The target was the bacterial antitoxin HigA-2, with this sequence: MKKTTLRQIEELCLPPRREFAPAEIKRIRTANNLSQAVFARYLCVGASTVQQWEQGHKKPAGAASRLLDVIDRKGLQALT

The starting binder was this antibody Fv: VH: QVQLQESGPGLVKPSETLSLTCTVSGFSIKFGGWHWVRQAPGKGLEWLGVIYGNGDTDYNTPFTSRLTISVDTSKNQFSLKLSSVTAADTAVYYCAREITSYVDHWGQGTLVTVSS VL: EIVLTQSPDFQSVTPKEKVTITCRASQSVYINLHWYQQKPDQSPKLLIKHASTLESGIPSRFSGSGSGTDFTLTINSLEAEDAATYYCQQLAPGPVTFGQGTKLEIK

Backbone model:
Amino acid sequence: MKKTTLRQIEELCLPPRREFAPAEIKRIRTANNLSQAVFARYLCVGASTVQQWEQGHKKPAGAASRLLDVIDRKGLQALT
Amino acid sequence: QVQLQESGPGLVKPSETLSLTCTVSGFSIKFGGWHWVRQAPGKGLEWLGVIYGNGDTDYNTPFTSRLTISVDTSKNQFSLKLSSVTAADTAVYYCAREITSYVDHWGQGTLVTVSS
Amino acid sequence: EIVLTQSPDFQSVTPKEKVTITCRASQSVYINLHWYQQKPDQSPKLLIKHASTLESGIPSRFSGSGSGTDFTLTINSLEAEDAATYYCQQLAPGPVTFGQGTKLEIK
Repeated sequence: MKKTTLRQIEELCLPPRREFAPAEIKRIRTANNLSQAVFARYLCVGASTVQQWEQGHKKPAGAASRLLDVIDRKGLQALT
Repeated sequence: QVQLQESGPGLVKPSETLSLTCTVSGFSIKFGGWHWVRQAPGKGLEWLGVIYGNGDTDYNTPFTSRLTISVDTSKNQFSLKLSSVTAADTAVYYCAREITSYVDHWGQGTLVTVSS
Repeated sequence: EIVLTQSPDFQSVTPKEKVTITCRASQSVYINLHWYQQKPDQSPKLLIKHASTLESGIPSRFSGSGSGTDFTLTINSLEAEDAATYYCQQLAPGPVTFGQGTKLEIK
């Protein structure tokens, strides 16, 4: 497979990444009536990671970013 | 089946405090975001702020010194207080529910007139 | 603050025609752009959520598209009941903002 062809296939299969502002992450959590610790468990990250996201010290990436998007658009029950 | 209903005085004197309550039925106010939005006669929609069931709030910047939004989970209600009102605060006031990052239900709105 | 600018402000349209309304955000809102319809003396009603997802009970002649900063609401065969003011709205971390509105009237 040519390198250019593989890149074209990857671009078709990868949706644009969503970025989350700190207050947006907090809004998703509080709208679901969750503590940072419980929210972290749903996202499979540490509680300190959620705290750092909400403080703006870190940004969600990878799987956590996609899970946040799913929770935000479809609700928490979409993960359970 | 979710219903939101605004209530409160329709006439408020200048410099006094505008106070409204939104009663929510068919859904627990502990979940979601609970918004106040207003619309001056002939004008567009203006967001005032939001409260969540845990009491966290976020206010539109021009209103941070005058606006208080509160929640009473035992009554399934949330409230707005806007202090030091002027004629510019005359508007239809809406309460609204945010679920999954968009507002999906609105109250019917209540006109509040600021006049002597 | 994210400013939403709609175009046009006003449009007089003929039934059965296609109508296009645009909303431009001053910075990217991803797909967090929603469209509301407000008829005279009524509360706003959600039409489209997350740029392109039609709300349940809304006629299929309504559609939305876009991401990032440029969004479009389309009415594919306008009906008389579609005379209303249309608002775009983003629910980014505060403040929430609305576009200035687009008023559609029927000729």

All structures and effects on binding were computed, and none was measured.

Let's begin on the light chain (LC), numbering each chain sequentially. With LC Y30G, the binder appeared in the model to bind far less tightly than the starting design. The tyrosine had rested against target R18, and glycine left no side chain to do that job. The mutant could not be placed reliably on the target, so lost packing was only a plausible cause.

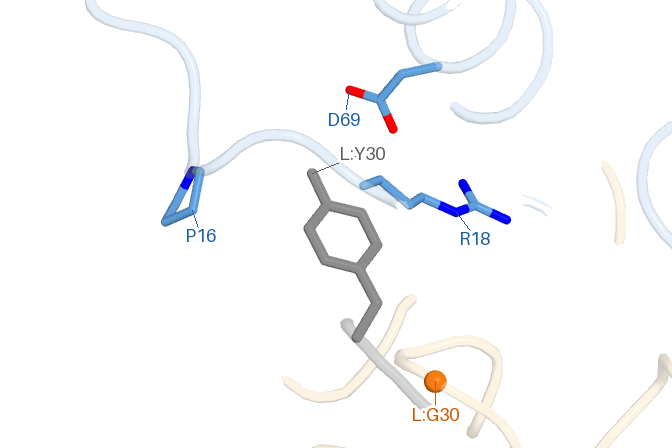
LC Y30G is shown with the old side chain in gray, the new residue in orange, and target P16, R18 and D69 in blue. The close-ups each come from a single predicted structure, whose polar contacts are dashed; only those that persist from model to model count as bonds in the text.

Adding LC L91Y was expected to make binding weaker. The leucine, in CDR-L3, had hydrogen-bonded to target R27 through its backbone. A bulkier ring may have disturbed that close approach, but there was no dependable structure to check.

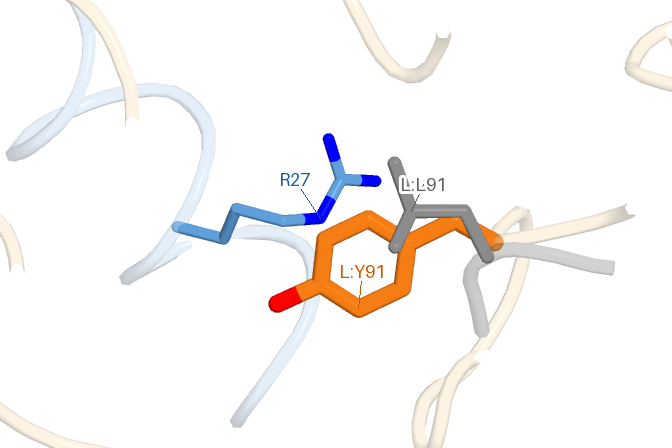
LC L91Y is shown beside target R27.

Versus the starting design, LC P93T was predicted to be a much stronger binder, and it became the current lead. Proline had lain against target A21 and E24, whereas threonine only grazed A21 and A23. The binder shifted, and on the heavy chain (HC), T100 left target R73 and K74 to pack against D72 and hydrogen-bond to its side chain and backbone. HC D56 lost its salt bridge to target K26. Perhaps removing the rigid proline let the whole binder settle better.

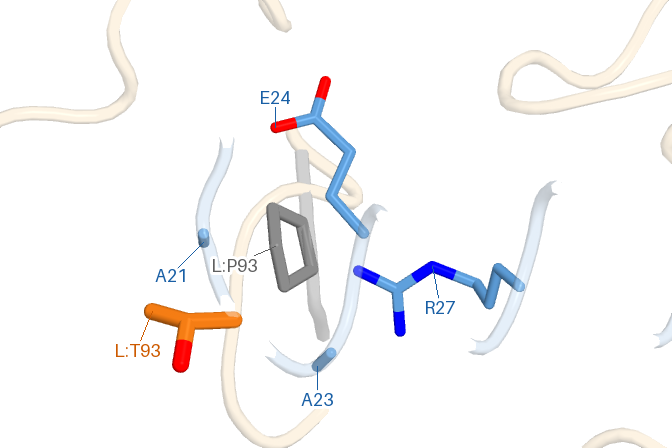
LC P93T is shown with target A21, A23, E24 and R27.

With HC F31W, the modelled binder appeared to hold the target far less tightly than the current lead. Either ring at this CDR-H1 position sat against target N32 and N33, so the contacts did not explain the drop.

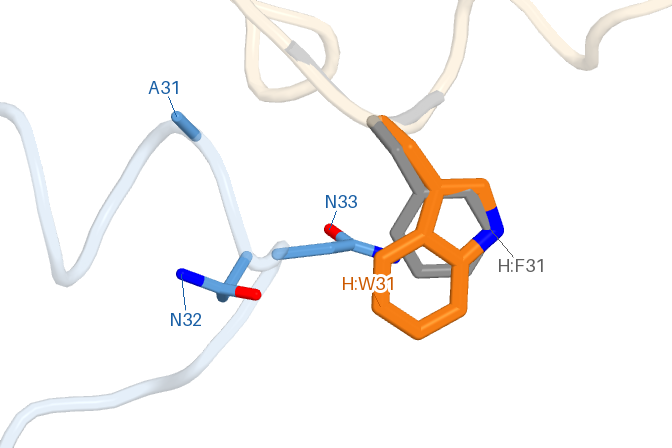
HC F31W is shown near target A31, N32 and N33.

The substitution HC S101R was expected to weaken binding. This CDR-H3 serine had hydrogen-bonded to target D72. Arginine formed salt bridges with target E24 and D72, but also brought its positive charge near target R18 and R27. The binder moved, and HC T100 lost its hold on D72. Repulsion and displacement seemingly outweighed the new charge pairs.

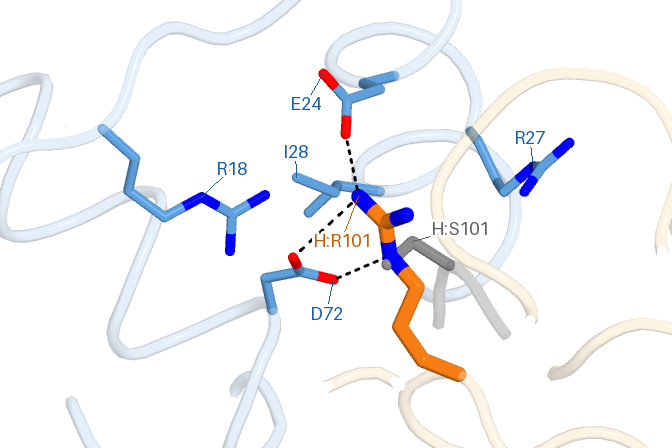
HC S101R is shown among target R18, E24, R27, I28 and D72.

Versus the current lead, HC D56T was predicted to be about as good a binder, and it was not kept. By now this CDR-H2 aspartate only brushed target K26 and T30, and threonine made no lasting contact. There was probably little here to lose.

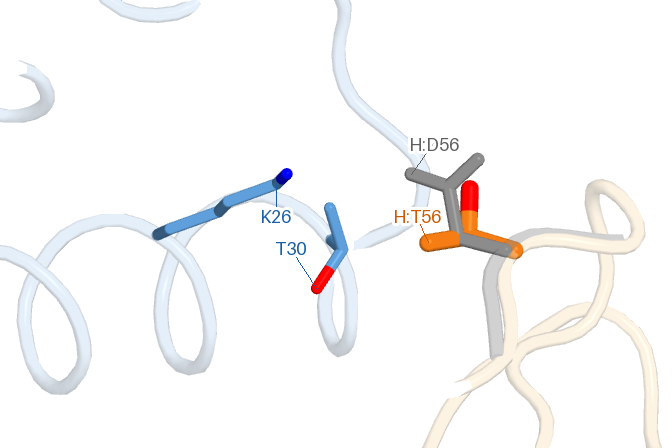
HC D56T is shown with target K26 and T30.

With LC Y30W, computed binding appeared far weaker. In the current lead, this CDR-L1 tyrosine lay along the target loop of E19, F20 and A21. Tryptophan met target R18, D69 and R73 instead, the binder shifted, and HC T100 lost its hydrogen bonds to target D72. The larger ring apparently could not use the tyrosine's place on the loop.

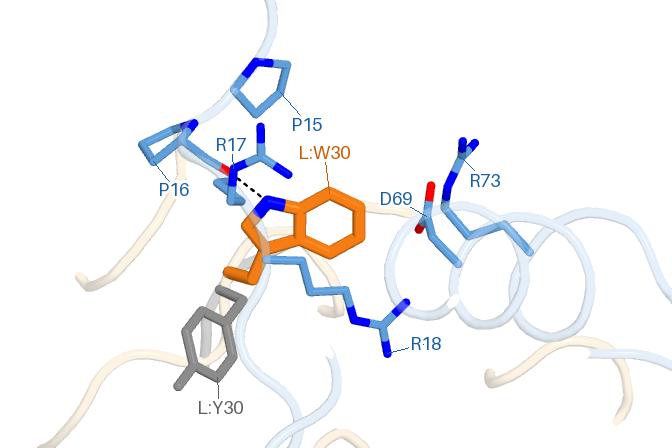
LC Y30W is shown near target R18, D69 and R73, with the old binder laid onto the new pose.

Adding LC T93I was expected to make binding much weaker. Isoleucine, branched like threonine but lacking its hydroxyl, still skimmed target A21, though no longer A23. Next door, LC A92 lost its backbone hydrogen bond with target E24. These small changes did not readily account for so large a drop.

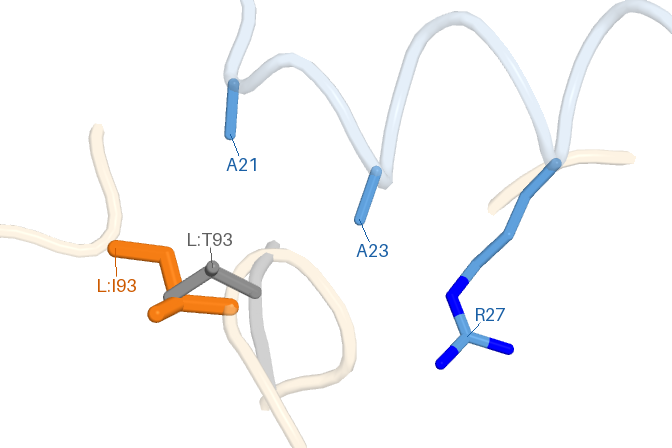
LC T93I is shown with target A21, A23 and R27.

Against the current lead, the LC A92Y mutant was predicted to be a far weaker binder. Alanine had bonded backbone to backbone with target E24. Tyrosine instead pressed against target A21 and E24, its backbone bonding to R27. Meanwhile, LC Y30 came off target F20, and HC T100 lost its hydrogen bonds to target D72. The added bulk seemed to buy local contact at the expense of the wider fit.

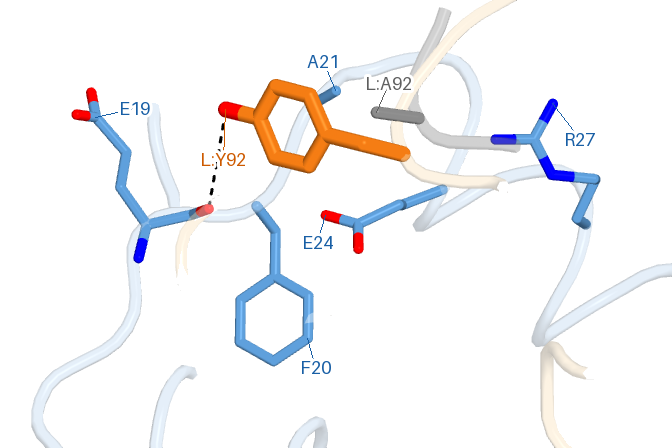
LC A92Y is shown with target E19, F20, A21, E24 and R27.

With LC Y30N, the binder appeared to bind less tightly in the prediction. Asparagine touched target R18 in place of the stretch from E19 to A21, which it was probably too small to cover. Hydrogen bonds were also lost between LC T53 and target R73, and between HC T100 and the side chain of target D72.

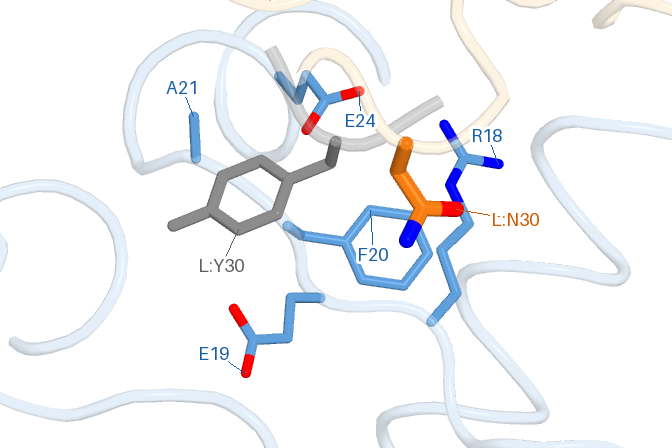
LC Y30N is shown beside target R18, E19, F20, A21 and E24.

Introducing LC H50D was expected to weaken binding greatly. This CDR-L2 histidine had hydrogen-bonded to target D72 and leaned on R73. Aspartate removed the ring and presumably set one negative charge against another at D72, though the modelled complex was too uncertain to confirm it.

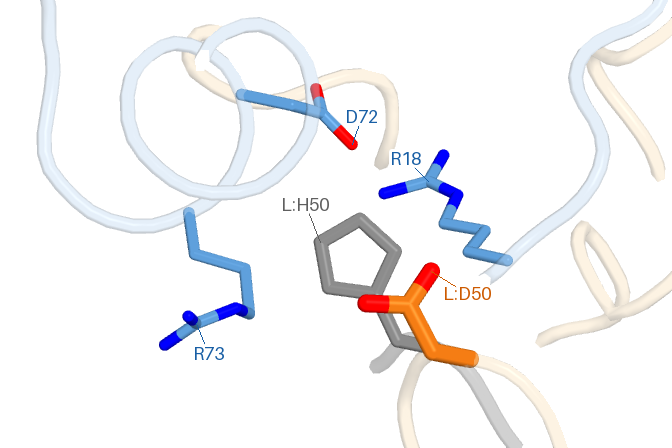
LC H50D is shown with target R18, D72 and R73.

Versus the current lead, LC A92N was computed to be a much weaker binder. No trustworthy placement emerged, so the fate of alanine's backbone bond to target E24 was unknown. Taken with the tyrosine mutant, this suggested little room for a larger side chain.

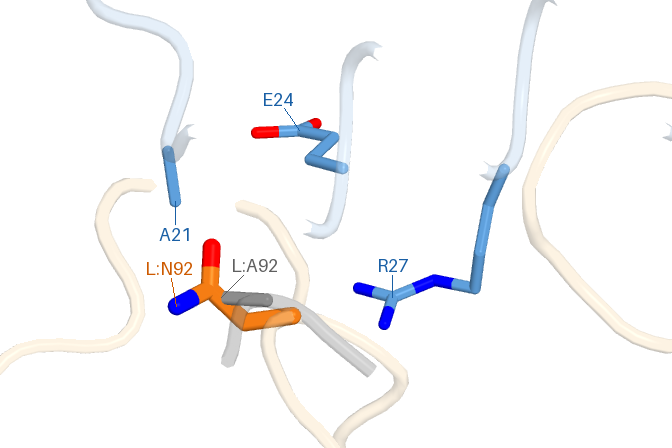
LC A92N is shown near target A21, E24 and R27.

With LC Y30H, modelled binding appeared far looser. Histidine also traded target E19, F20 and A21 for R18. The binder shifted and gained salt bridges from HC D56 to target K26 and from HC E98 to target R27, but HC T100 came away from target D72. An aromatic ring alone seemed insufficient, since among the residues tried only tyrosine covered that stretch of loop.

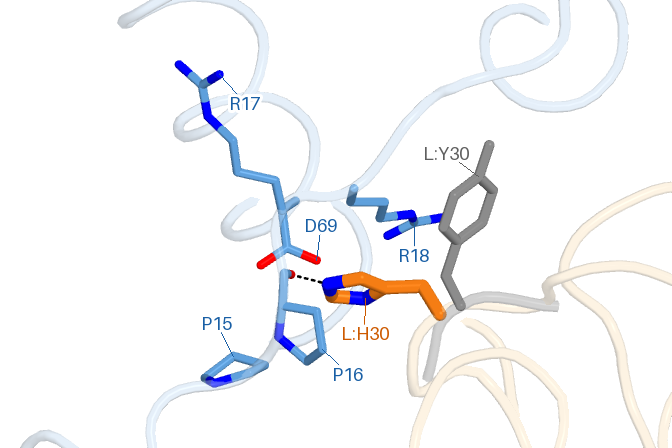
LC Y30H is shown near target P15, P16, R17, R18 and D69, with the old binder laid onto the new pose.

Adding HC E98R was expected to make binding far weaker. The glutamate, in CDR-H3, had sat against target R27. Arginine would have put a longer, positive side chain beside another arginine. Repulsion or crowding was a reasonable guess, although the mutant gave no reliable structure.

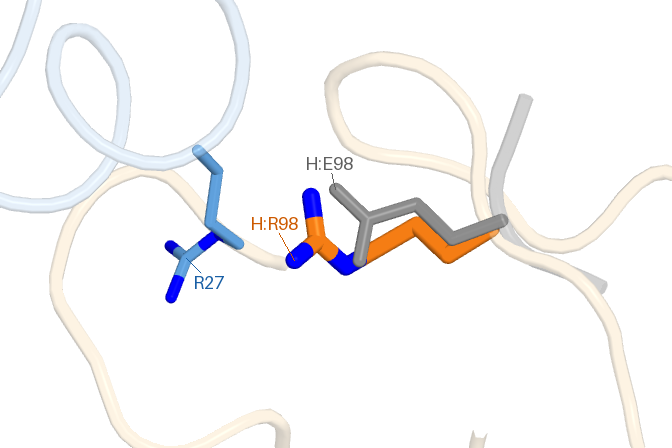
HC E98R is shown beside target R27, with the mutant laid onto the earlier design's pose.

Compared with the current lead, LC T93Y was predicted to be the stronger binder, and it took over as lead. Where threonine had only grazed the surface, tyrosine packed against target A21, which may have supplied the gain. LC A92 lost its backbone bond to target E24, just as with isoleucine, so that loss alone could not explain why isoleucine fared poorly.

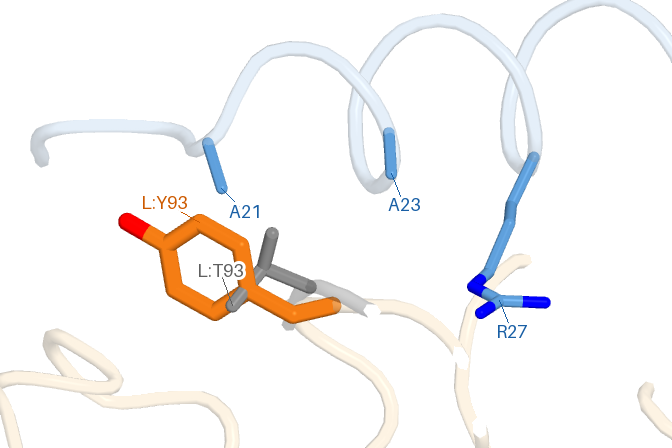
LC T93Y is shown with target A21, A23 and R27.

With HC E98Q added to that lead, the binder appeared in the model to bind more tightly, and the substitution was kept. Glutamate had touched target R27 without forming a salt bridge. Glutamine kept the packing and hydrogen-bonded to the backbone of R27, probably benefiting from an amide that can donate where a carboxylate cannot. Elsewhere, HC S101 reached target I28, LC A92 regained its bond to target E24, and the LC Y93 backbone bonded to target R27.

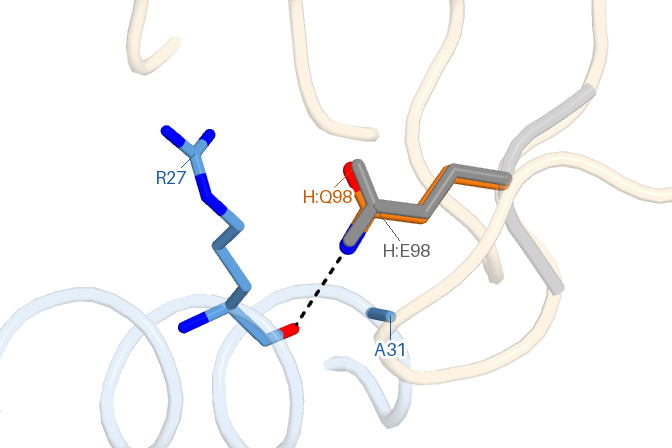
HC E98Q is shown with target R27 and A31.

The best design therefore carried HC E98Q/LC P93Y and was predicted to bind far more tightly than the start, with a confidently modelled interface. Its sequence was: VH: QVQLQESGPGLVKPSETLSLTCTVSGFSIKFGGWHWVRQAPGKGLEWLGVIYGNGDTDYNTPFTSRLTISVDTSKNQFSLKLSSVTAADTAVYYCARQITSYVDHWGQGTLVTVSS VL: EIVLTQSPDFQSVTPKEKVTITCRASQSVYINLHWYQQKPDQSPKLLIKHASTLESGIPSRFSGSGSGTDFTLTINSLEAEDAATYYCQQLAYGPVTFGQGTKLEIK

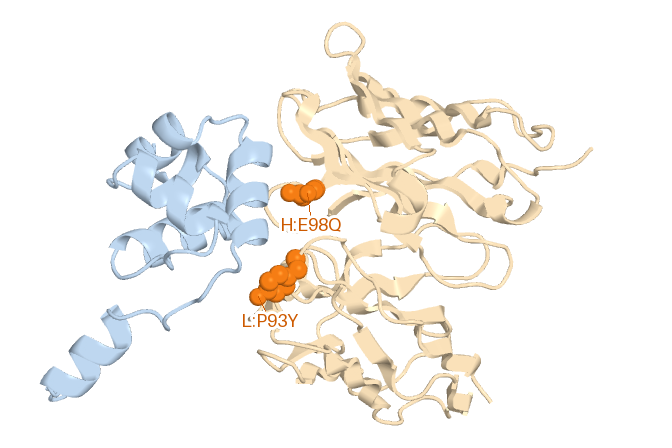
The whole final complex is shown with the target in pale blue, the binder in pale orange, and the side chains of HC E98Q/LC P93Y as orange spheres.

So what did this target want from a binder? Around target D72, the predictions favored compact hydrogen-bonding side chains: HC T100, HC S101 and LC H50. The bonds from HC T100 were repeatedly lost in mutants that fared worse. At target R27, they favored neutral glutamine at HC 98 over either charge, alongside hydrogen bonds from HC Y52 and the backbones of LC L91 and Y93. Target E24 was held by LC N32 and the backbone of a small alanine at LC 92.

For packing, they favored tyrosine at LC 30 along target E19 to A21, tyrosine at LC 93 against target A21, and phenylalanine at HC 31 against target N32 and N33. HC 56 tolerated either aspartate or threonine.

They argued against replacing LC Y30, enlarging HC F31, LC L91 or LC A92, and using proline or isoleucine at LC 93. They also disfavored placing a charge near a like charge on the target, even when new salt bridges came with it.